Designing a minibinder against acyl-CoA thioesterase

A leucine surrounded by hydrophobic binder side chains marks this site on the target, acyl-CoA thioesterase from Pseudomonadota. It lies in an extended segment near the N-terminus, which pairs backbone to backbone with strands 4 and 6 of a 79-residue binder. All structures and outcomes here are computed predictions, and none has been tested by experiment.

Target: MSKSPINKSQVHTMAKHQLVRQNSLTLYLRVRYSECDAQGVVFNARYADYADLAATEYLRALIGDYSELQKHGFENQVVSYHIDWNRAAVFDDVLSITVSTTHVGNTSFQFSLECSKRADKAWQTVANISITYVCVCAKSFEKQAIPTWLENAFAKSFSRSVNQAG

Starting binder: GIVRFSVRIGDREFSGLAEIDADNKLTVPFKAPDGTPFLLFLELEDVDPSREIEAVNVDVDLENDEVSSLDVVVTYADN

Predicted starting complex, target first:
């Protein structure tokens, strides 16, 4: 006999659900001379620029035309980057940046990006990146709910690559 | 808020942190046995609004890349 009004911690819970194949996009790019520092390796902060390039292509793949965000009077504002660097990359390396969605909340969403380089006939991890966005009103910059059409775009299924390495 | 999640499918388990919103929606990733990556979007019903959710545990089975069974257990952060 259990009479404690506060003691049931685990409860079977009904849920509506939707299952989709996790979307991904792989961007290929070639490291340029201007992206390297005095030691001849890609400057650490440059990986945020690479992440933004790949995330932009990923969003375009999700919504068809990146300018659609502006037409609907809102924008996605980056609120954090988290970057773990594993290996260096150098001039003329080809980088592979694979982007996928790891979280969709009410006003926020998060992308995970794995940056790899081609070495010795294999891909080796260079960096792992996480980007968190919030949806804001374009005029006031106040947080707002992710609009339904964008939420639906995150549910689309695709796998795509974009080659900008030449 | 942030909750812990786990997704079990067959003998495999995937776990991490997820944001659960004010409408009790969260997204949990996992891979099918063949390695295919999926996102499971959940909207929890029958959640006790007076209690804080600590974890969400999901047992899922797939058939032809569709959910054939789903069992969700919420752990509340009581006491």
């Amino acid at each position: 006999m259990s009479k404690s009004p506060i003691n049931k911690s685990q409860v079977h819970t009904m849920a509506k659900h939707q299952l989709v194949r996790q979307n991904s996009l792989t961007l290929y790019l070639r490291v340029r001379y201007s992206e390297c520092d005095a030691q001849g390796v890609v400057f650490n902060a440059r990986y945020a620029d690479y992440a933004d390039l790949a995330a932009t292509e990923y969003l375009r793949a999700l919504i068809g035309d990146y300018s659609e965000l502006q037409k609907h009077g809102f924008e996605n504002q980056v609120v954090s980057y988290h970057i773990d660097w594993n290996r260096a990359a150098v001039f003329d390396d080809v980088l592979s940046i694979t982007v996928s969605t790891t979280h969709v909340g009410n006003t926020s969403f998060q992308f995970s990006l794995e940056c790899s380089k081609r070495a010795d006939k294999a891909w080796q991890t260079v960096a792992n990146i996480s980007i968190t966005y919030v949806c804001v009103c374009a005029k006031s910059f106040e947080k707002q709910a992710i609009p339904t059409w964008l939420e639906n775009a995150f549910a689309k299924s695709f796998s795509r690559s974009v080659n900008q390495a030449g | 808020g942030i909750v812990r999640f786990s997704v079990r499918i067959g003998d495999r388990e995937f776990s991490g942190l997820a944001e659960i919103d004010a409408d009790n929606k969260l997204t949990v990733p996992f891979k099918a046995p063949d390695g295919t990556p999926f996102l499971l979007f959940l909207e929890l019903e029958d959640v006790d609004p007076s209690r804080e959710i600590e974890a969400v545990n999901v047992d899922v089975d797939l058939e032809n890349d569709e959910v054939s069974s789903l069992d969700v257990v919420v752990t509340y952060a009581d006491n």

Each mutant is made from the working design, the best binder so far, beginning with the starting sequence. All edits are to the binder.

1. Q: What follows from arginine in place of both Leu17 and Asp23, with valine in place of Thr36? A: Predicted binding is about the same. Arg17 on strand 2 makes no lasting contact, and loop residue Arg23 only grazes target Asn106 and Glu151. On strand 4, Val36 rests against target Arg21, as the similarly shaped threonine does.

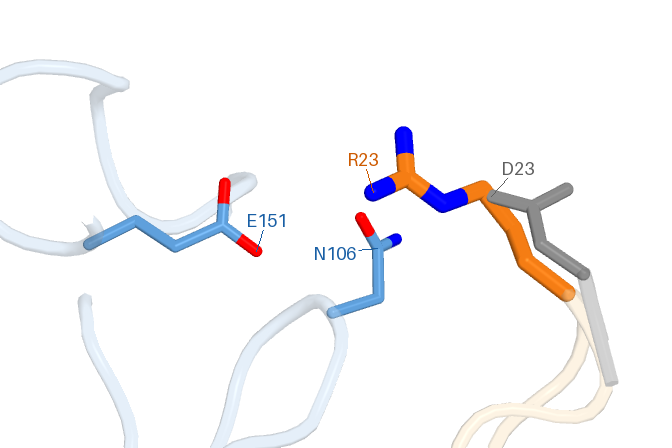
Arginine in place of Asp23 near target Asn106 and Glu151, with the old side chain gray, the new one orange and target residues blue. The close-ups each come from a single predicted structure, whose polar contacts are dashed; the discussion ignores those that don't recur across predictions.

2. Q: What about arginine in place of Leu17, glycine in place of Ala22 and lysine in place of Ser68? A: There is no predicted gain or loss. These positions, in strand 2, a loop and strand 6, do not steadily touch the target before or after.

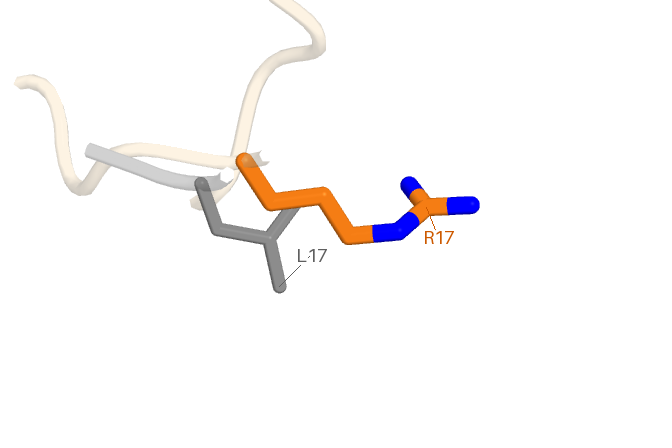
Arginine in place of Leu17, with no target residue close enough to draw.

3. Q: How does the binder fare with valine in place of Ala18, lysine in place of Phe41 and alanine in place of Ser69? A: It is predicted to bind about as well. Lys41 on strand 4 keeps the backbone hydrogen bond to target Gln18 and the contact with target Val20, perhaps through its hydrocarbon stem. Val18 brushes target Gln110, and Ala69 stays clear.

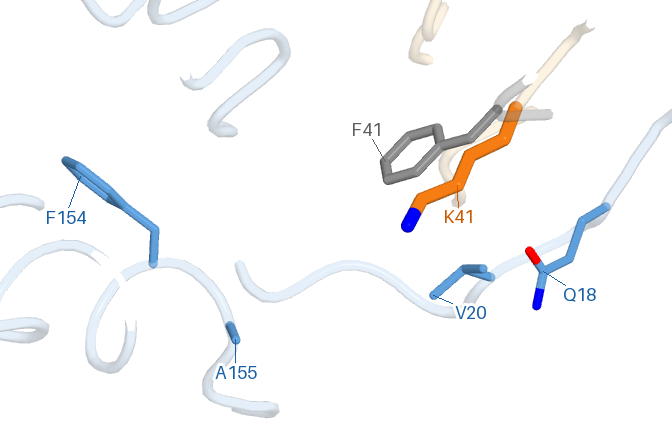
Lysine in place of Phe41, with target Gln18, Val20, Phe154 and Ala155.

4. Q: What happens with tryptophan in place of Thr27, methionine in place of Phe38 and threonine in place of Leu40? A: The predicted loss is large, and the binder cannot be placed reliably. In the working design, Thr27 on strand 3 hydrogen-bonds to the backbone of target Val104, while Phe38 and Leu40 on strand 4 cover target Leu19. Crowding by tryptophan or thinner hydrophobic cover could be responsible, but the edits cannot be separated.

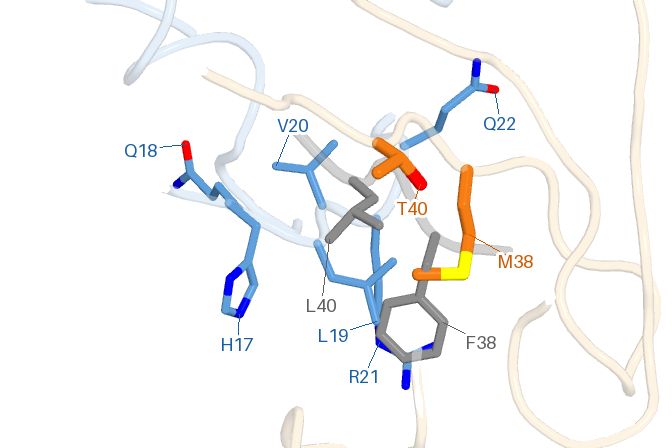
Methionine in place of Phe38 and threonine in place of Leu40, beside target His17 through Gln22.

5. Q: What comes of asparagine in place of Asp21, tryptophan in place of Phe38 and isoleucine in place of Val73? A: Predicted binding holds level. Loop residue Asn21 still touches target Asn106 but loses the hydrogen bond. Trp38 remains against target Leu19, Val20 and Arg21, and Ile73 against target Gln10 and His12, suggesting room for larger side chains of similar character.

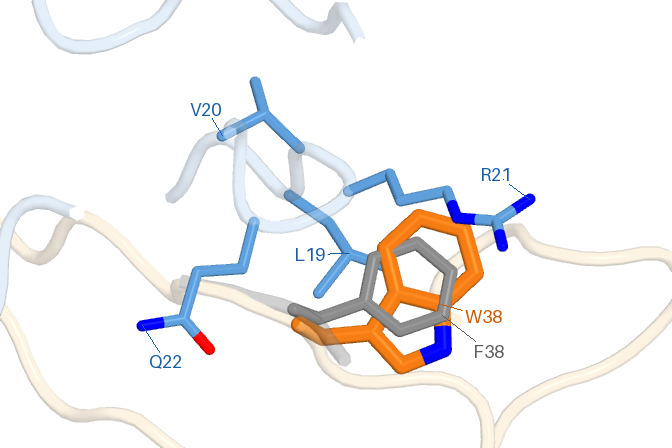
Tryptophan in place of Phe38, with target Leu19, Val20, Arg21 and Gln22.

6. Q: What does histidine in place of Tyr76 do on strand 6? A: The mutant is predicted to bind worse. Tyr76 pairs with the backbone of target Ser9 and leans on target Val11, whereas His76 pairs with and touches target Asn7. The smaller, more polar ring may hold this end of the strand less well.

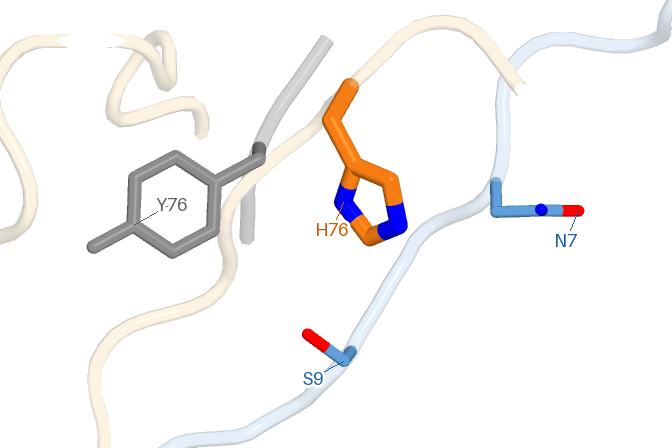
Histidine in place of Tyr76 near target Asn7 and Ser9, with the old binder overlaid on the new pose.

7. Q: What about threonine in place of Asp21, asparagine in place of Val74 and valine in place of Tyr76? A: These edits are predicted to destabilize the complex greatly, leaving no dependable model of it. The original residues hydrogen-bond to the target backbone at Asn106, Val11 and Ser9, respectively. Asparagine's poor fit to strands and the missing aromatic ring may both contribute.

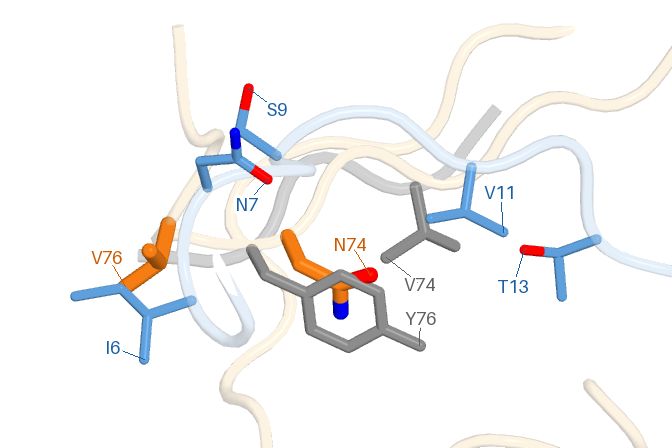
Asparagine in place of Val74 and valine in place of Tyr76, overlaid on the earlier pose near target Ser9, Val11 and Thr13.

8. Q: How does isoleucine in place of Leu39 fare on strand 4? A: The prediction hardly moves. Ile39 loses touch with target Thr101 but keeps the backbone bond to target Val20 and the contact with target Gln22, which apparently suffice.

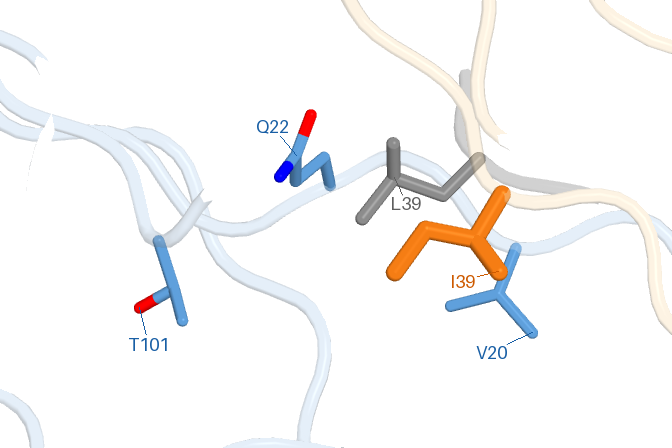
Isoleucine in place of Leu39, with target Val20, Gln22 and Thr101.

9. Q: What does arginine in place of Asp23 do alone? A: Predicted binding stays similar. Asp23 only skims target Asn106 and Arg23 finds no steady partner, so charge seems to matter little here.

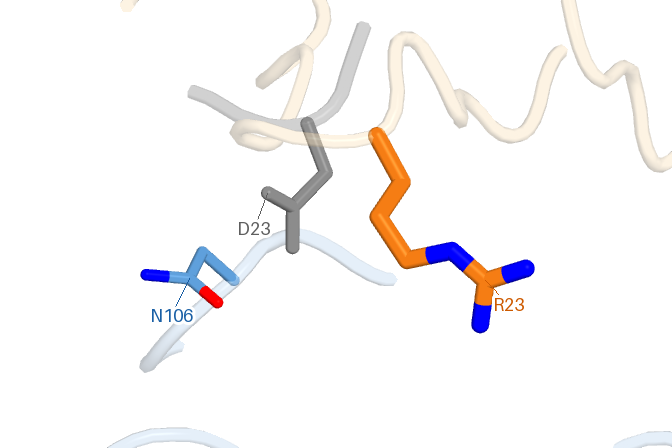
Arginine in place of Asp23, near target Asn106.

10. Q: And arginine in place of Leu17 alone? A: The complex is predicted to be about as stable. Neither side chain engages the target. Hydrogen bonds from binder Asp21 and Thr27 drop out at no evident cost.

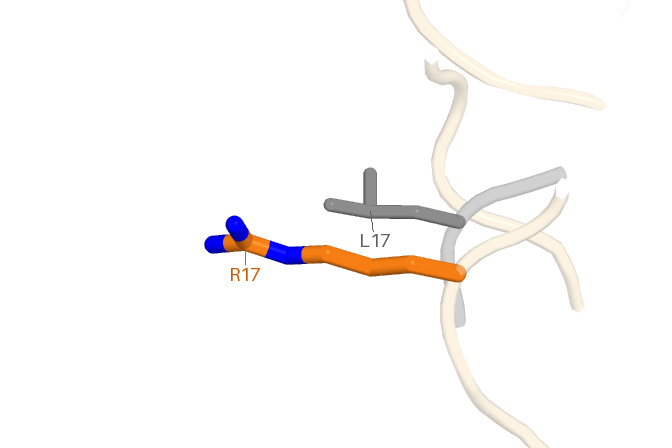
Arginine in place of Leu17, with no target residue within drawing range.

11. Q: What follows from tyrosine in place of Ile9 on strand 1? A: This mutant is predicted to bind much like the working design. Neither residue makes a lasting target contact, so the added ring probably has nothing to grip.

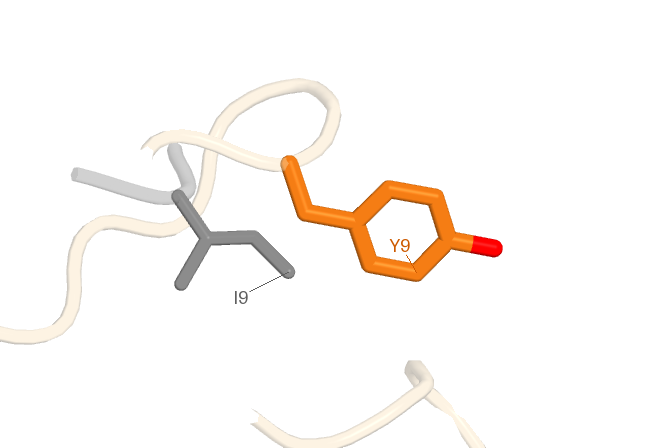
Tyrosine in place of Ile9, with no target residue near enough to show.

12. Q: What happens with serine in place of Glu43 and methionine in place of both Arg51 and Leu62? A: Predicted binding is essentially unchanged. Ser43 on strand 4 stops packing against target Lys16 but keeps their backbone bond, which needs no particular side chain. Loop residue Met51 gives up a hydrogen bond to target Lys8, while Met62 on strand 5 preserves hydrophobic contact with target Leu19.

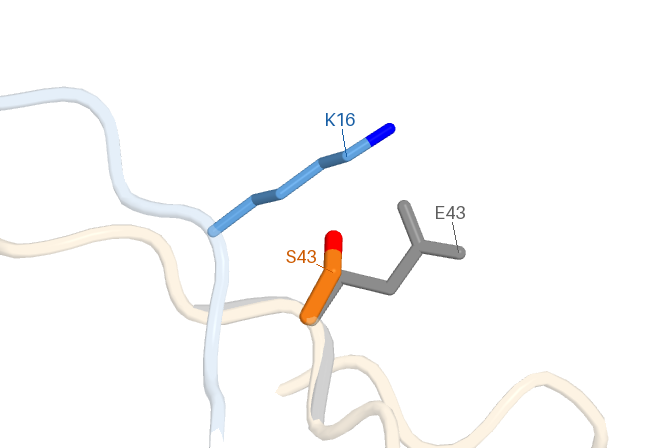
Serine in place of Glu43 beside target Lys16, with the old binder overlaid on the new pose.

13. Q: What comes of arginine in place of Leu17, aspartate in place of Ile20 and proline in place of Glu52? A: The predicted gain is large, and all three edits enter the working design. Loop residue Asp20 now grazes target Gly105, while Arg17 and Pro52 have no steady target partners. Elsewhere, binder Lys25 gains a hydrogen bond to target Asn106. These contacts hardly explain so large a change. Since Arg17 alone is neutral, Asp20 or Pro52 may favor a useful loop shape, but neither is tested separately.

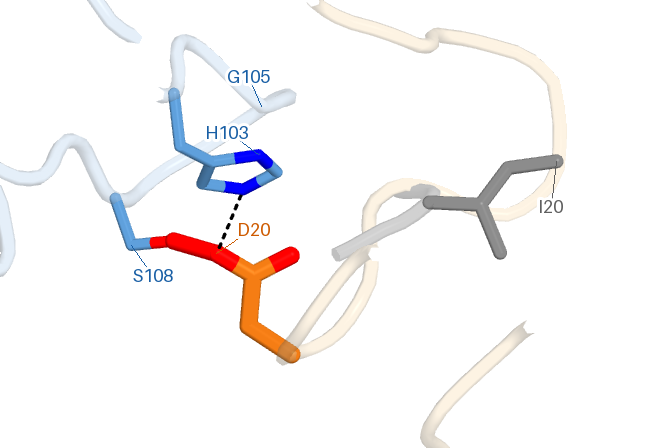
Aspartate in place of Ile20 near target His103, Gly105 and Ser108, with the old binder overlaid on the new pose.

14. Q: How does glutamate in place of Tyr76 fare? A: The mutant is predicted to bind far worse. Glu76 hydrogen-bonds to target Ser9, but its backbone pairing shifts to target Asn7 and the contact with target Val11 disappears. Binder Val72 also loses its backbone bond to target Thr13. As with histidine, a more polar replacement seems to unsettle the strand pairing.

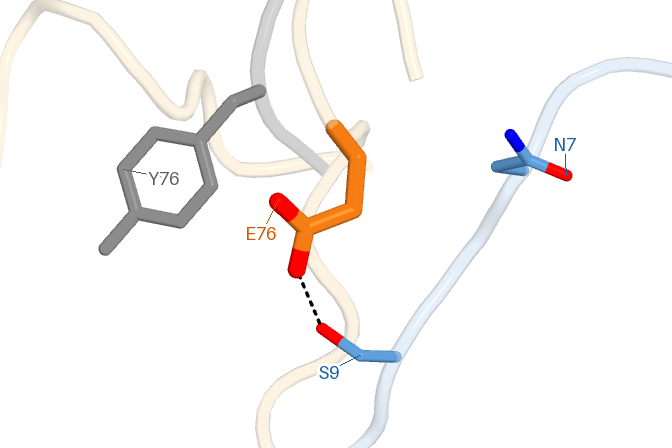
Glutamate in place of Tyr76 near target Asn7 and Ser9, with the old binder overlaid on the new pose.

15. Q: What does glutamate in place of Asp71 do on strand 6? A: Predicted stability is about the same. In the working design, Asp71 forms a salt bridge with target Lys3 and a hydrogen bond with target His12. The longer Glu71 keeps neither, suggesting that these polar contacts add little.

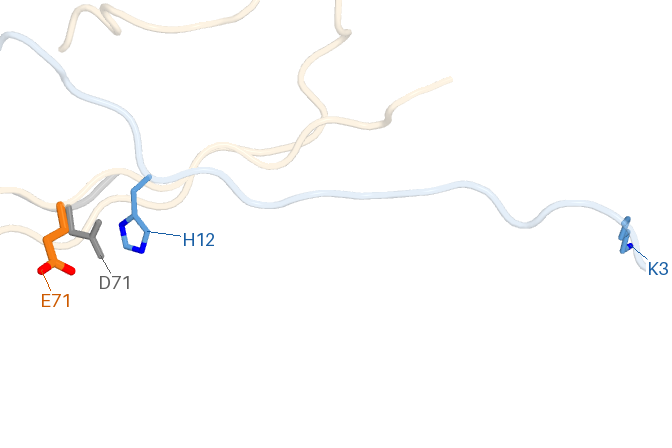
Glutamate in place of Asp71, with target Lys3 and His12.

16. Q: What about leucine in place of Phe14 on strand 2? A: The edit is predicted to stabilize the complex and joins the working design. Neither residue steadily touches the target, so the effect is probably indirect, perhaps through the binder's own packing. Binder Asp21 gains a hydrogen bond to target His103, and binder Glu45 now meets target Ala15.

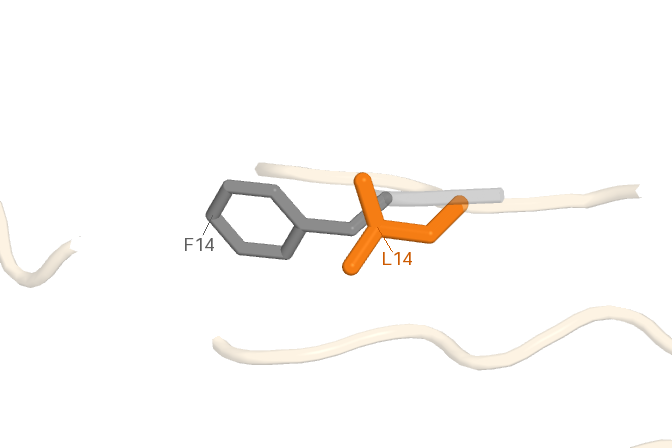
Leucine in place of Phe14, with no target residue close enough to draw.

17. Q: What follows from glutamate in place of Arg12, aspartate in place of Pro33 and arginine in place of Leu39? A: The result is a large predicted loss. Glu12 on strand 2 and Asp33 in a loop stay off the target. Arg39 keeps its strand pairing and adds hydrogen bonds to the backbone of target Thr101 and Phe154, but binder Asp21 loses its bonds to target His103 and Ser108. Partly burying a charge or removing a rigid proline could be costly, though no single edit can be blamed.

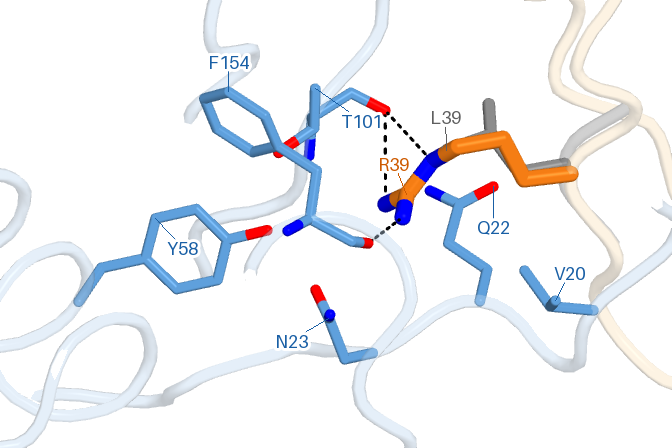
Arginine in place of Leu39, with target residues including Val20, Gln22, Thr101 and Phe154.

18. Q: What happens with tyrosine in place of Phe41? A: The mutant is predicted to bind worse. Phe41 by now nestles against target Gln18, Val104, Phe154 and Ala155. Tyr41 keeps the strand pairing but trades packing against target Gln18 and Phe154 for contact with target Val20 and a hydrogen bond to the backbone of target Phe154. That bond may not repay burying a hydroxyl. Lysine is tolerated in mutant 3, but in a design where Phe41 is less enclosed.

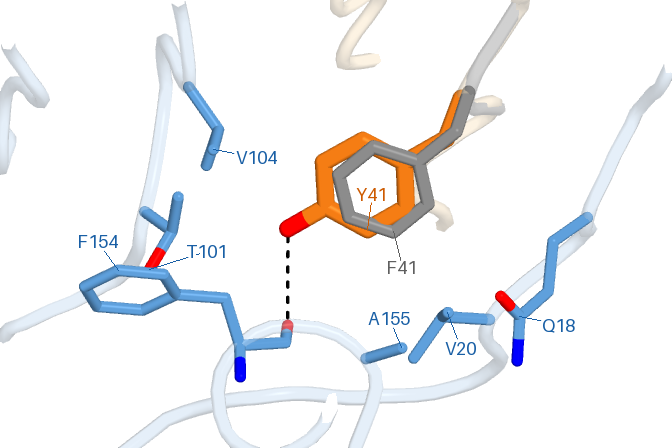
Tyrosine in place of Phe41, with target Gln18, Val20, Thr101, Val104, Phe154 and Ala155.

The best design overall is mutant 16, which carries Leu14, Arg17, Asp20 and Pro52 and is predicted to bind far better than the start.

Final binder: GIVRFSVRIGDRELSGRAEDDADNKLTVPFKAPDGTPFLLFLELEDVDPSRPIEAVNVDVDLENDEVSSLDVVVTYADN

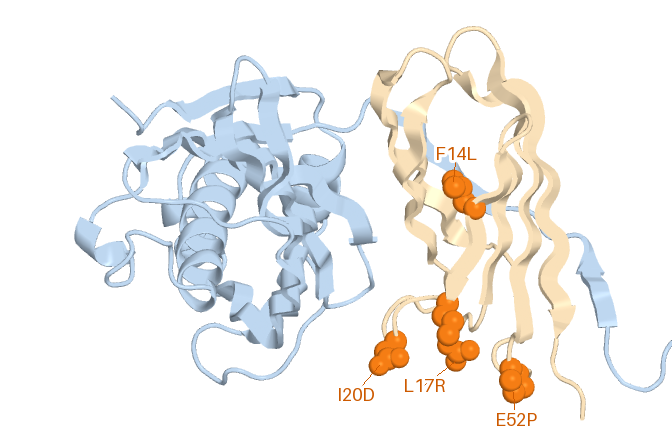
The final complex, with the target pale blue, the binder pale orange and side chains that differ from the start as orange spheres.

The predictions favor a binder that pairs along the target's backbone from Ser9 to Gln22, using binder positions 37, 39, 41, 43, 45, 72, 74 and 76. They favor hydrophobic cover for target Leu19 from binder Phe30, Leu40, Val67 and an aromatic residue at 38. Leucine or isoleucine suits binder position 39, phenylalanine suits 41, and tyrosine is the best residue tried at 76. At a second patch, the binder's small polar Asp21 and Thr27 hydrogen-bond to the target between His103 and Ser108.

The predicted gains come from edits with little or no direct contact: Leu14, and Asp20 with Pro52 and Arg17 as a set. The predictions argue against histidine or glutamate at binder position 76 and tyrosine at 41. Less certainly, because they come with other edits, they argue against tryptophan at 27, arginine at 39 and polar residues at 40 or 74. On this target, an added hydrogen bond does not ensure a predicted gain when packing or strand pairing is disturbed.